Client: My target is the BH2997 protein from Halalkalibacterium halodurans: MDVSFVRDYINLVDHLSDALLLVDKTYEFIGMSAEEWGRLSSQEKRGYLQTMADDVIYALGAMQKVRVGESIISYEHQAQAIIVNSANDVAHVIRLK

The starting design is a 77-residue minibinder: SFFFFLVYRLFEKNGGDLIKPFRQMVKQMKFWKKDAESEEELRKLKEMFKKGVEAFLAVAKEEDKEEILREYEEFMR

The two are predicted to dock like this:
Amino acid sequence: MDVSFVRDYINLVDHLSDALLLVDKTYEFIGMSAEEWGRLSSQEKRGYLQTMADDVIYALGAMQKVRVGESIISYEHQAQAIIVNSANDVAHVIRLK
Amino acid sequence: SFFFFLVYRLFEKNGGDLIKPFRQMVKQMKFWKKDAESEEELRKLKEMFKKGVEAFLAVAKEEDKEEILREYEEFMR
């Protein structure tokens, strides 16, 4: 496996995790209540969000759009970017370059 | 590469209880199945689910295998 590919993937996961932190109700993806999620430390939340990001990236290989919490996450081929759309917010754009 | 990293992380946190993480995976996969917009997306999603089920069956307790296989048959329908 190319070392630069692994580093690019790790960066992608980190950026998507940051975007998912801002999305409402992401904890429903892992079956947690708002109260359970609220008790987690920032480090614990980041671990779960990184794992969610891994699953989302894999699912985008099958589907154009996937829902996580109150967002729709899609891959835009022309922009070579993952778009995180929340119903009440500006889209977060994560470029793969 | 292994799909459902989150489910295995929850498995470790729950003291190795596989069935609760599996049920959450099924719930999420059914949610995405309803959103599939083409037969190709549905086919790819079914392939992903099949690989996940195979991984769970490889490590599942015997008492859980009936539920796992029932969910597989339902999802593939």
């Amino acid at each position: 496996m190319d070392v630069s590919f692994v580093r690019d993937y790790i960066n992608l996961v980190d950026h998507l995790s940051d975007a998912l932190l801002l999305v409402d109700k992401t904890y429903e993806f892992i079956g947690m209540s708002a109260e359970e999620w609220g008790r987690l430390s920032s480090q614990e939340k980041r671990g779960y969000l990184q794992t969610m990001a891994d699953d989302v990236i894999y699912a985008l290989g099958a589907m154009q759009k996937v829902r996580v919490g109150e967002s729709i996450i899609s891959y835009e081929h022309q922009a070579q970017a993952i778009i995180v759309n929340s119903a009440n917010d500006v889209a977060h754009v994560i470029r793969l370059k | 590469s292994f799909f459902f990293f989150l489910v295995y992380r929850l498995f470790e946190k729950n003291g190795g209880d596989l069935i609760k993480p599996f049920r959450q995976m099924v719930k999420q996969m059914k949610f995405w199945k309803k959103d599939a917009e083409s037969e190709e997306e549905l086919r790819k999603l079914k392939e992903m689910f099949k690989k996940g089920v195979e991984a769970f069956l490889a490590v599942a307790k015997e008492e859980d295998k009936e539920e796992i296989l029932r969910e597989y048959e339902e999802f593939m329908r």

How does it sit?

Consultant: The structures here are computed, and every binding change reflects a model's assessment of the interface rather than a measurement. The binder uses three helices. In the first, Leu6 and Leu10 cover a target patch formed by Phe29, Ile30, Tyr48 and Thr51. In the second, Trp32 rests against the target's Phe29, Ala59, Met63 and Val66, while Asp35 forms a salt bridge with its Arg67. The third lies along target residues Tyr58 to Gln64.

Client: If I mutate the binder's lysine 44 to glutamate, does it become less sticky toward the target?

Consultant: Yes, it is predicted to be far less sticky. Lys44, in the third helix, leans on the target's Ala62, and with glutamate the model finds no convincing binding arrangement. Ala62 ends a target helix, where exposed backbone carbonyls may welcome a positive charge and repel a negative one. The starting sequence remains our working design.

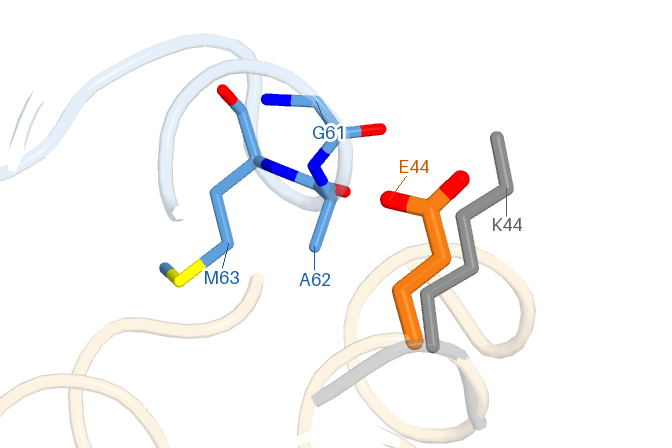
Lysine 44 to glutamate, laid onto the earlier pose near target Gly61, Ala62 and Met63, with the old side chain gray, the new one orange and the target blue. Only one of the repeated predictions is pictured each time, with dashes for its possible hydrogen bonds; the text counts only contacts that most of the models share.

Client: What's the likely effect of phenylalanine 5 to tyrosine with glutamate 41 to glutamine?

Consultant: Likely a large loss in binding. Phe5, in the first helix, touches the target's Asp54 and hydrogen-bonds through its backbone to Asp55. Glu41, in the third, contacts target Met63 and bonds to the Gln64 backbone. Neither replacement keeps a stable contact, the binder shifts, and its Leu6 leaves its patch. The blame can't be divided, and both mutations are dropped.

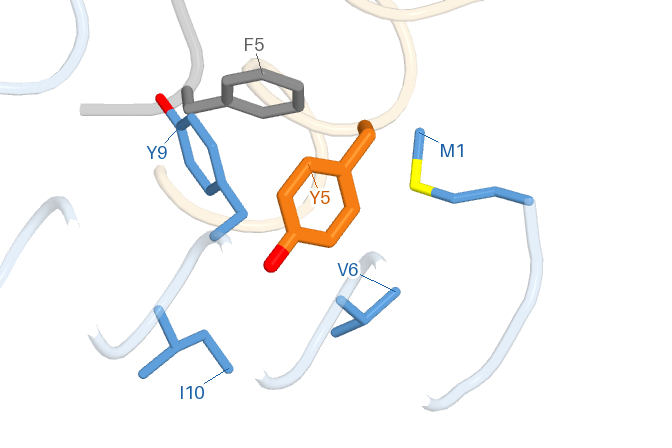
Phenylalanine 5 to tyrosine, with the old binder laid onto the new pose, near target Met1, Val6, Tyr9 and Ile10.

Client: Say what arginine 9 to tyrosine plus phenylalanine 31 to tyrosine does to the interaction.

Consultant: It loosens the predicted interaction, so neither stays. In the first helix, Arg9 hydrogen-bonds to the backbone of target Gly47; tyrosine trades that bond for wider packing on Gly47, Tyr48 and Thr51. In the second, Phe31 has no lasting contact, and tyrosine only grazes the target's Arg67. The lost bond may matter, but either mutation could be responsible.

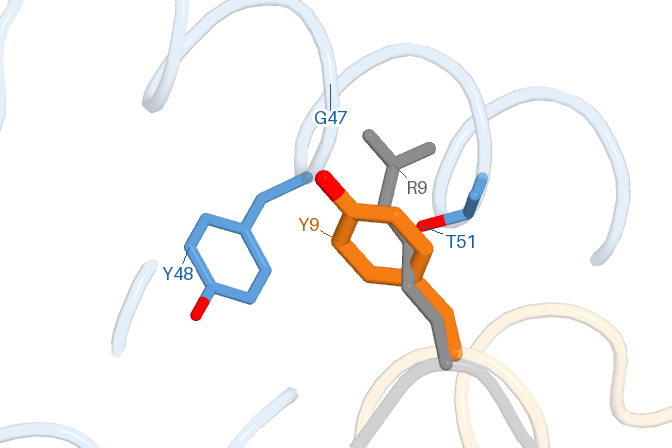
Arginine 9 to tyrosine beside target Gly47, Tyr48 and Thr51.

Client: True or false: phenylalanine 31 to isoleucine would cost the binder some binding.

Consultant: False; it gains predicted binding. Unlike phenylalanine, Ile31 settles against the target's Arg67, and the binder's Gln28 gains a hydrogen bond to that arginine's backbone. A compact, branched side chain probably fits along arginine's hydrocarbon stem better than a ring. This becomes the working design.

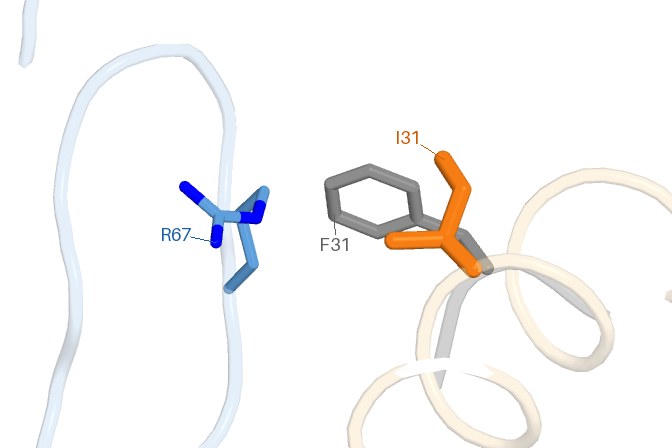
Phenylalanine 31 to isoleucine beside target Arg67.

Client: Assess whether phenylalanine 2 to lysine with glutamine 28 to asparagine damages binding.

Consultant: It doesn't; computed binding is stable. In the opening loop, Phe2 touches the target's Asp55 and Tyr58, and lysine keeps only Tyr58. In the second helix, the shorter Asn28 still rests on target Phe29 and bonds to its backbone instead of Arg67's. One bond may stand in for the other. With no gain, the working design stands.

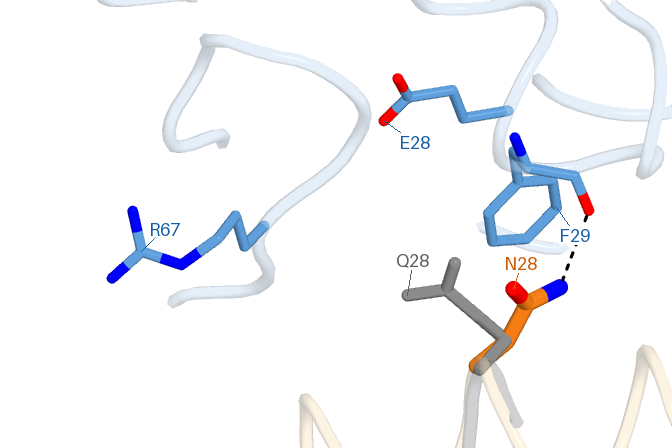
Glutamine 28 to asparagine among target Glu28, Phe29 and Arg67.

Client: With arginine 9 to alanine and lysine 44 to arginine, is the binder less sticky?

Consultant: No, about equally sticky in the model, and the pair isn't kept. Ala9 touches the target's Tyr48 instead of Gly47, and the binder's Leu6 loses its packing. Arg44 stays on target Ala62 and adds a hydrogen bond to its backbone, consistent with a positive charge suiting that spot. A gain could be masking a loss.

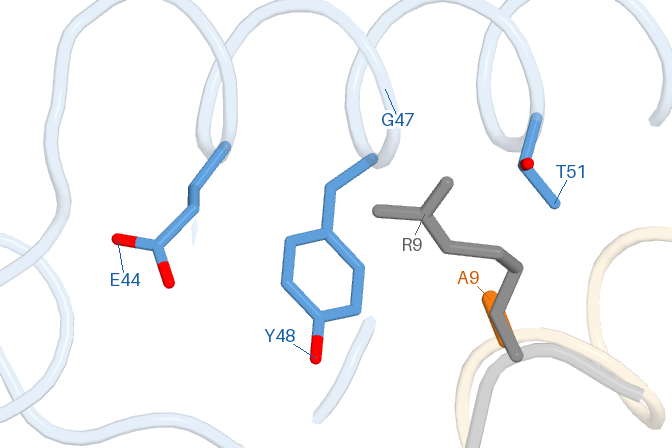
Arginine 9 to alanine near target Glu44, Gly47, Tyr48 and Thr51.

Client: What should I expect from glutamine 24 to asparagine with glutamate 41 to tyrosine?

Consultant: Likely much weaker binding, so both are discarded. In the second helix, Gln24 bonds to the target backbone at Glu28 and Phe29; asparagine bonds at Phe29 and Gly31, with less packing. Tyr41 keeps target Met63 but bonds to the Lys65 backbone instead of Gln64, and the binder's Lys44 leaves Ala62. The bulky ring may be displacing the third helix, though this pair can't establish that.

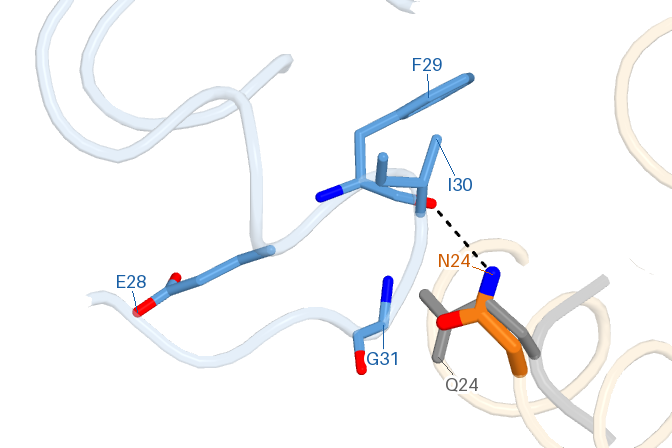
Glutamine 24 to asparagine beside target Glu28, Phe29, Ile30 and Gly31.

Client: What do aspartate 35 to glutamine and glutamate 41 to valine do to the interaction?

Consultant: They loosen it greatly in the prediction, and no reliable pose emerges. Glutamine lacks the charge for Asp35's salt bridge with target Arg67, and valine's side chain can't make Glu41's hydrogen bond to target Gln64. Removing two polar anchors together may be too much. We keep both acids.

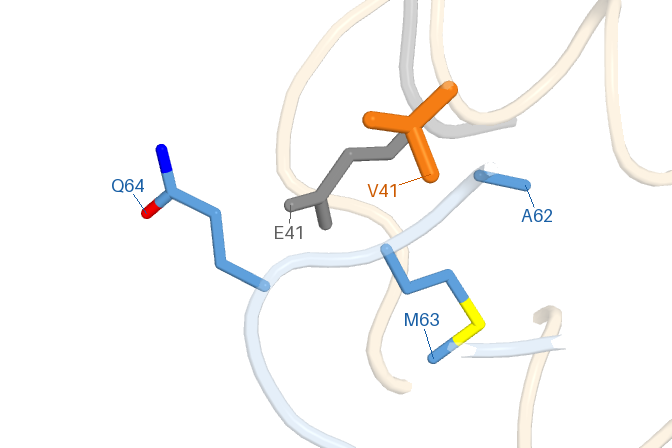
Glutamate 41 to valine near target Ala62, Met63 and Gln64.

Client: True or false: glutamate 41 to arginine alone would cost binding.

Consultant: True, much of the predicted binding is lost. Arg41 lies against the target's Met63 and Gln64 but makes no backbone bond, and the binder's Trp32 loses Met63 while Ala36 picks it up. Glutamate can accept a hydrogen bond from a backbone amide, whereas arginine's side chain is a donor, which plausibly explains the drop. Glu41 stays.

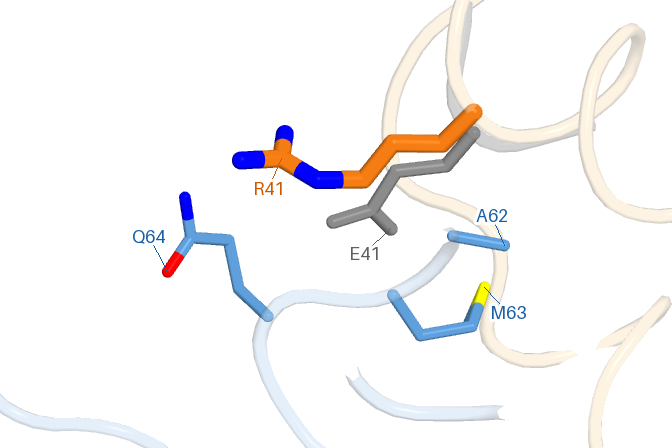
Glutamate 41 to arginine near target Ala62, Met63 and Gln64.

Client: Assess whether phenylalanine 3 to proline with phenylalanine 5 to leucine harms binding.

Consultant: It doesn't; modelled binding improves. In the working design, loop residue Phe3 only brushes the target's Phe29 and Asp55, whereas Pro3 sits on Tyr58. Leu5 keeps the contact with target Asp54, and the backbones of binder residues 4, 5 and 6 now all bond to Asp55. That aspartate seems to cap the start of the first helix, perhaps helped by proline's rigidity, although Gln24 and Trp32 give up some contacts. The pair shares the credit and joins Ile31 in the working design.

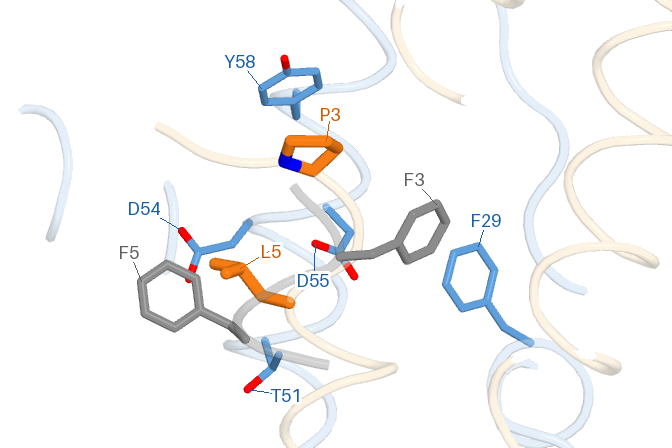
Phenylalanine 3 to proline and phenylalanine 5 to leucine near target Phe29, Thr51, Asp54, Asp55 and Tyr58.

Client: Does leucine 6 to isoleucine make it less sticky?

Consultant: No, it is predicted to be about as sticky. Both side chains cover the target's Ile30, Thr51 and Met52, and the backbone bond to Asp55 survives. Isoleucine gives up Phe29 and packs against Asp55. This largely hydrophobic patch appears to accept either shape, and Leu6 stays.

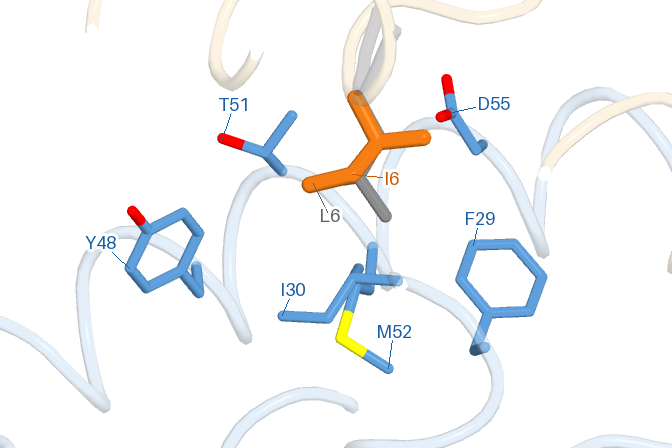
Leucine 6 to isoleucine among target Phe29, Ile30, Tyr48, Thr51, Met52 and Asp55.

Client: What's the likely effect of arginine 9 to tyrosine with aspartate 35 to leucine?

Consultant: Likely a loss in binding. Arg9 now lies across the target's Gly47, Tyr48 and Thr51, and tyrosine loses Thr51. Leu35 replaces the salt bridge with packing on target Val66 and Arg67. The binder's Gln24 and Trp32 gain contacts, apparently too little to compensate. Neither mutation is carried forward.

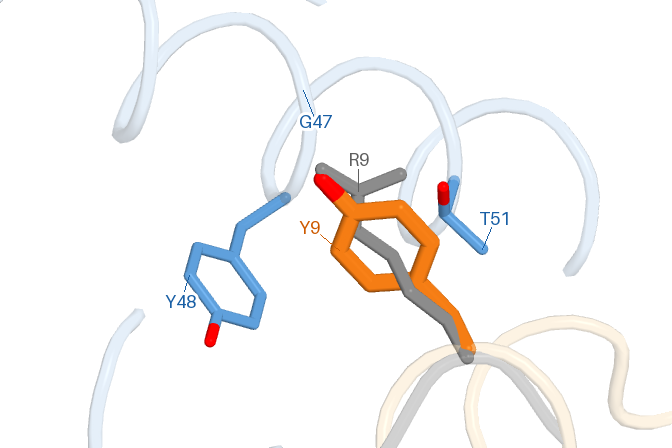
Arginine 9 to tyrosine against target Gly47, Tyr48 and Thr51.

Client: Say what aspartate 35 to leucine does by itself.

Consultant: It loosens the computed interaction. Leucine again rests on the target's Val66 and Arg67, and a new salt bridge from binder Glu37 to target Lys65 doesn't make up the difference. Arg67 seems to need a charged partner here, so Asp35 stays. This mutation could account for the previous design's loss without Tyr9.

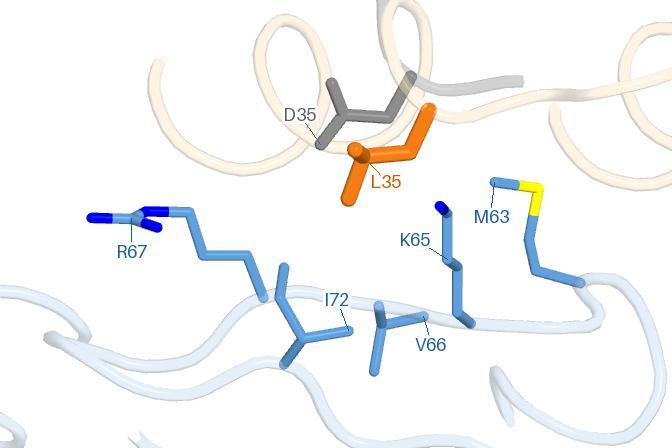
Aspartate 35 to leucine near target Met63, Lys65, Val66 and Arg67.

Client: True or false: lysine 44 to proline would cost binding.

Consultant: True, the predicted loss is large. Proline still touches the target's Ala62, and the small changes elsewhere, such as binder Arg9 leaving target Thr51, hardly explain it. Proline removes the positive charge and tends to disrupt a helix from within; either could matter. We retain Lys44.

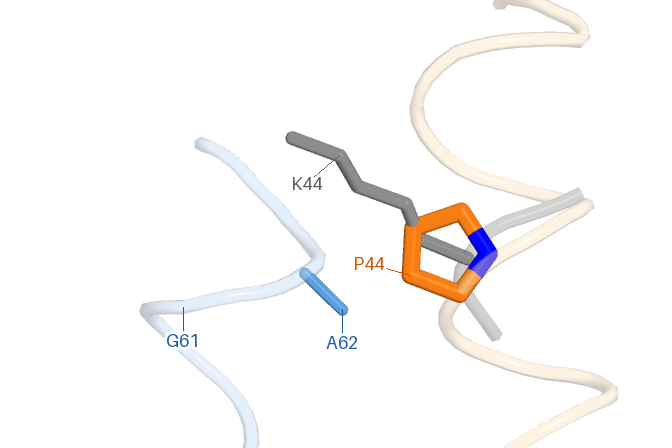
Lysine 44 to proline beside target Gly61 and Ala62.

Client: Assess whether glutamine 24 to asparagine alone damages binding.

Consultant: It doesn't; predicted binding holds steady, and the working design is unchanged. The hydrogen bond moves from the target's Glu28 backbone to Phe29's, and packing on Gly31 remains while Ile30 is lost. Either amide seems able to serve. That points to Tyr41 as the trouble in their earlier pairing, though the surrounding sequence now differs.

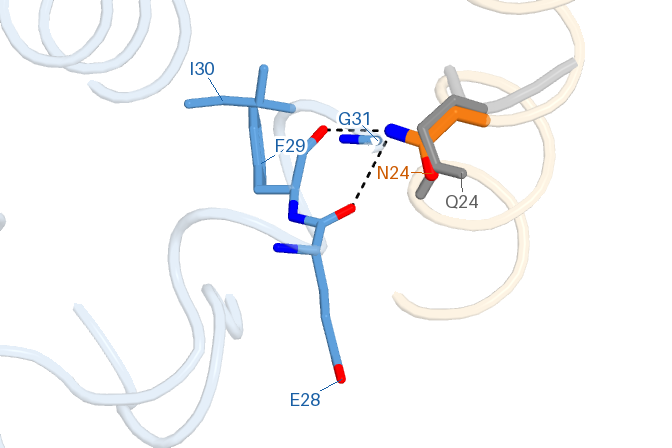
Glutamine 24 to asparagine near target Glu28, Phe29, Ile30 and Gly31.

Client: With lysine 13 to arginine and aspartate 35 to leucine, is it less sticky?

Consultant: Yes, far less in the model. Lys13, in the first helix, only skims the target's Tyr48; arginine hydrogen-bonds to it and reaches Met32. But the salt bridge to target Arg67 is gone again, and binder Leu6 loses target Met52. The drop exceeds that of Leu35 alone, suggesting Arg13 adds harm here despite its new contacts. Both are dropped.

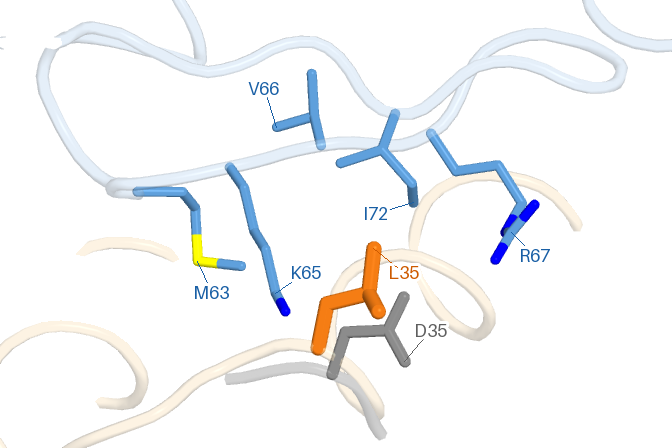
Aspartate 35 to leucine beside target Met63, Lys65, Val66 and Arg67.

Client: Which design comes out best?

Consultant: The one with Pro3, Leu5 and Ile31, predicted to bind far better than the start, with a confidently modelled interface: SFPFLLVYRLFEKNGGDLIKPFRQMVKQMKIWKKDAESEEELRKLKEMFKKGVEAFLAVAKEEDKEEILREYEEFMR

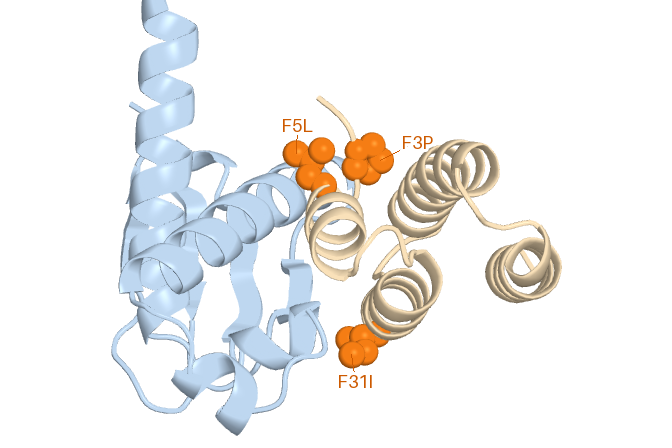
The whole final complex, with the target pale blue, the binder pale orange and the side chains that differ from the start as orange spheres.

Client: So what does this target want from a binder?

Consultant: The predictions favor hydrophobic packing framed by specific polar contacts. Leucine or isoleucine at binder position 6, with Leu10, covers the patch around target Ile30. Trp32, Leu45 and Met48, never varied here, cover target Phe29, Tyr58, Ala59, Met63 and Val66. Pro3 and Leu5 together go with a helix start that offers its backbone to target Asp55.

Around the target's Arg67, they favor isoleucine at 31 and aspartate at 35. The third helix does best with glutamate at 41, bonded to the target's Gln64 backbone, and a positive side chain at 44 beside Ala62. Position 24 takes either amide, and 2, 9 and 28 look adaptable, though only from paired mutations.

The predictions argue against replacing Glu41, trading Asp35's charge for hydrophobic packing, or putting glutamate or proline at 44. Extra contacts alone are a poor guide, since several designs gain them and still lose predicted binding.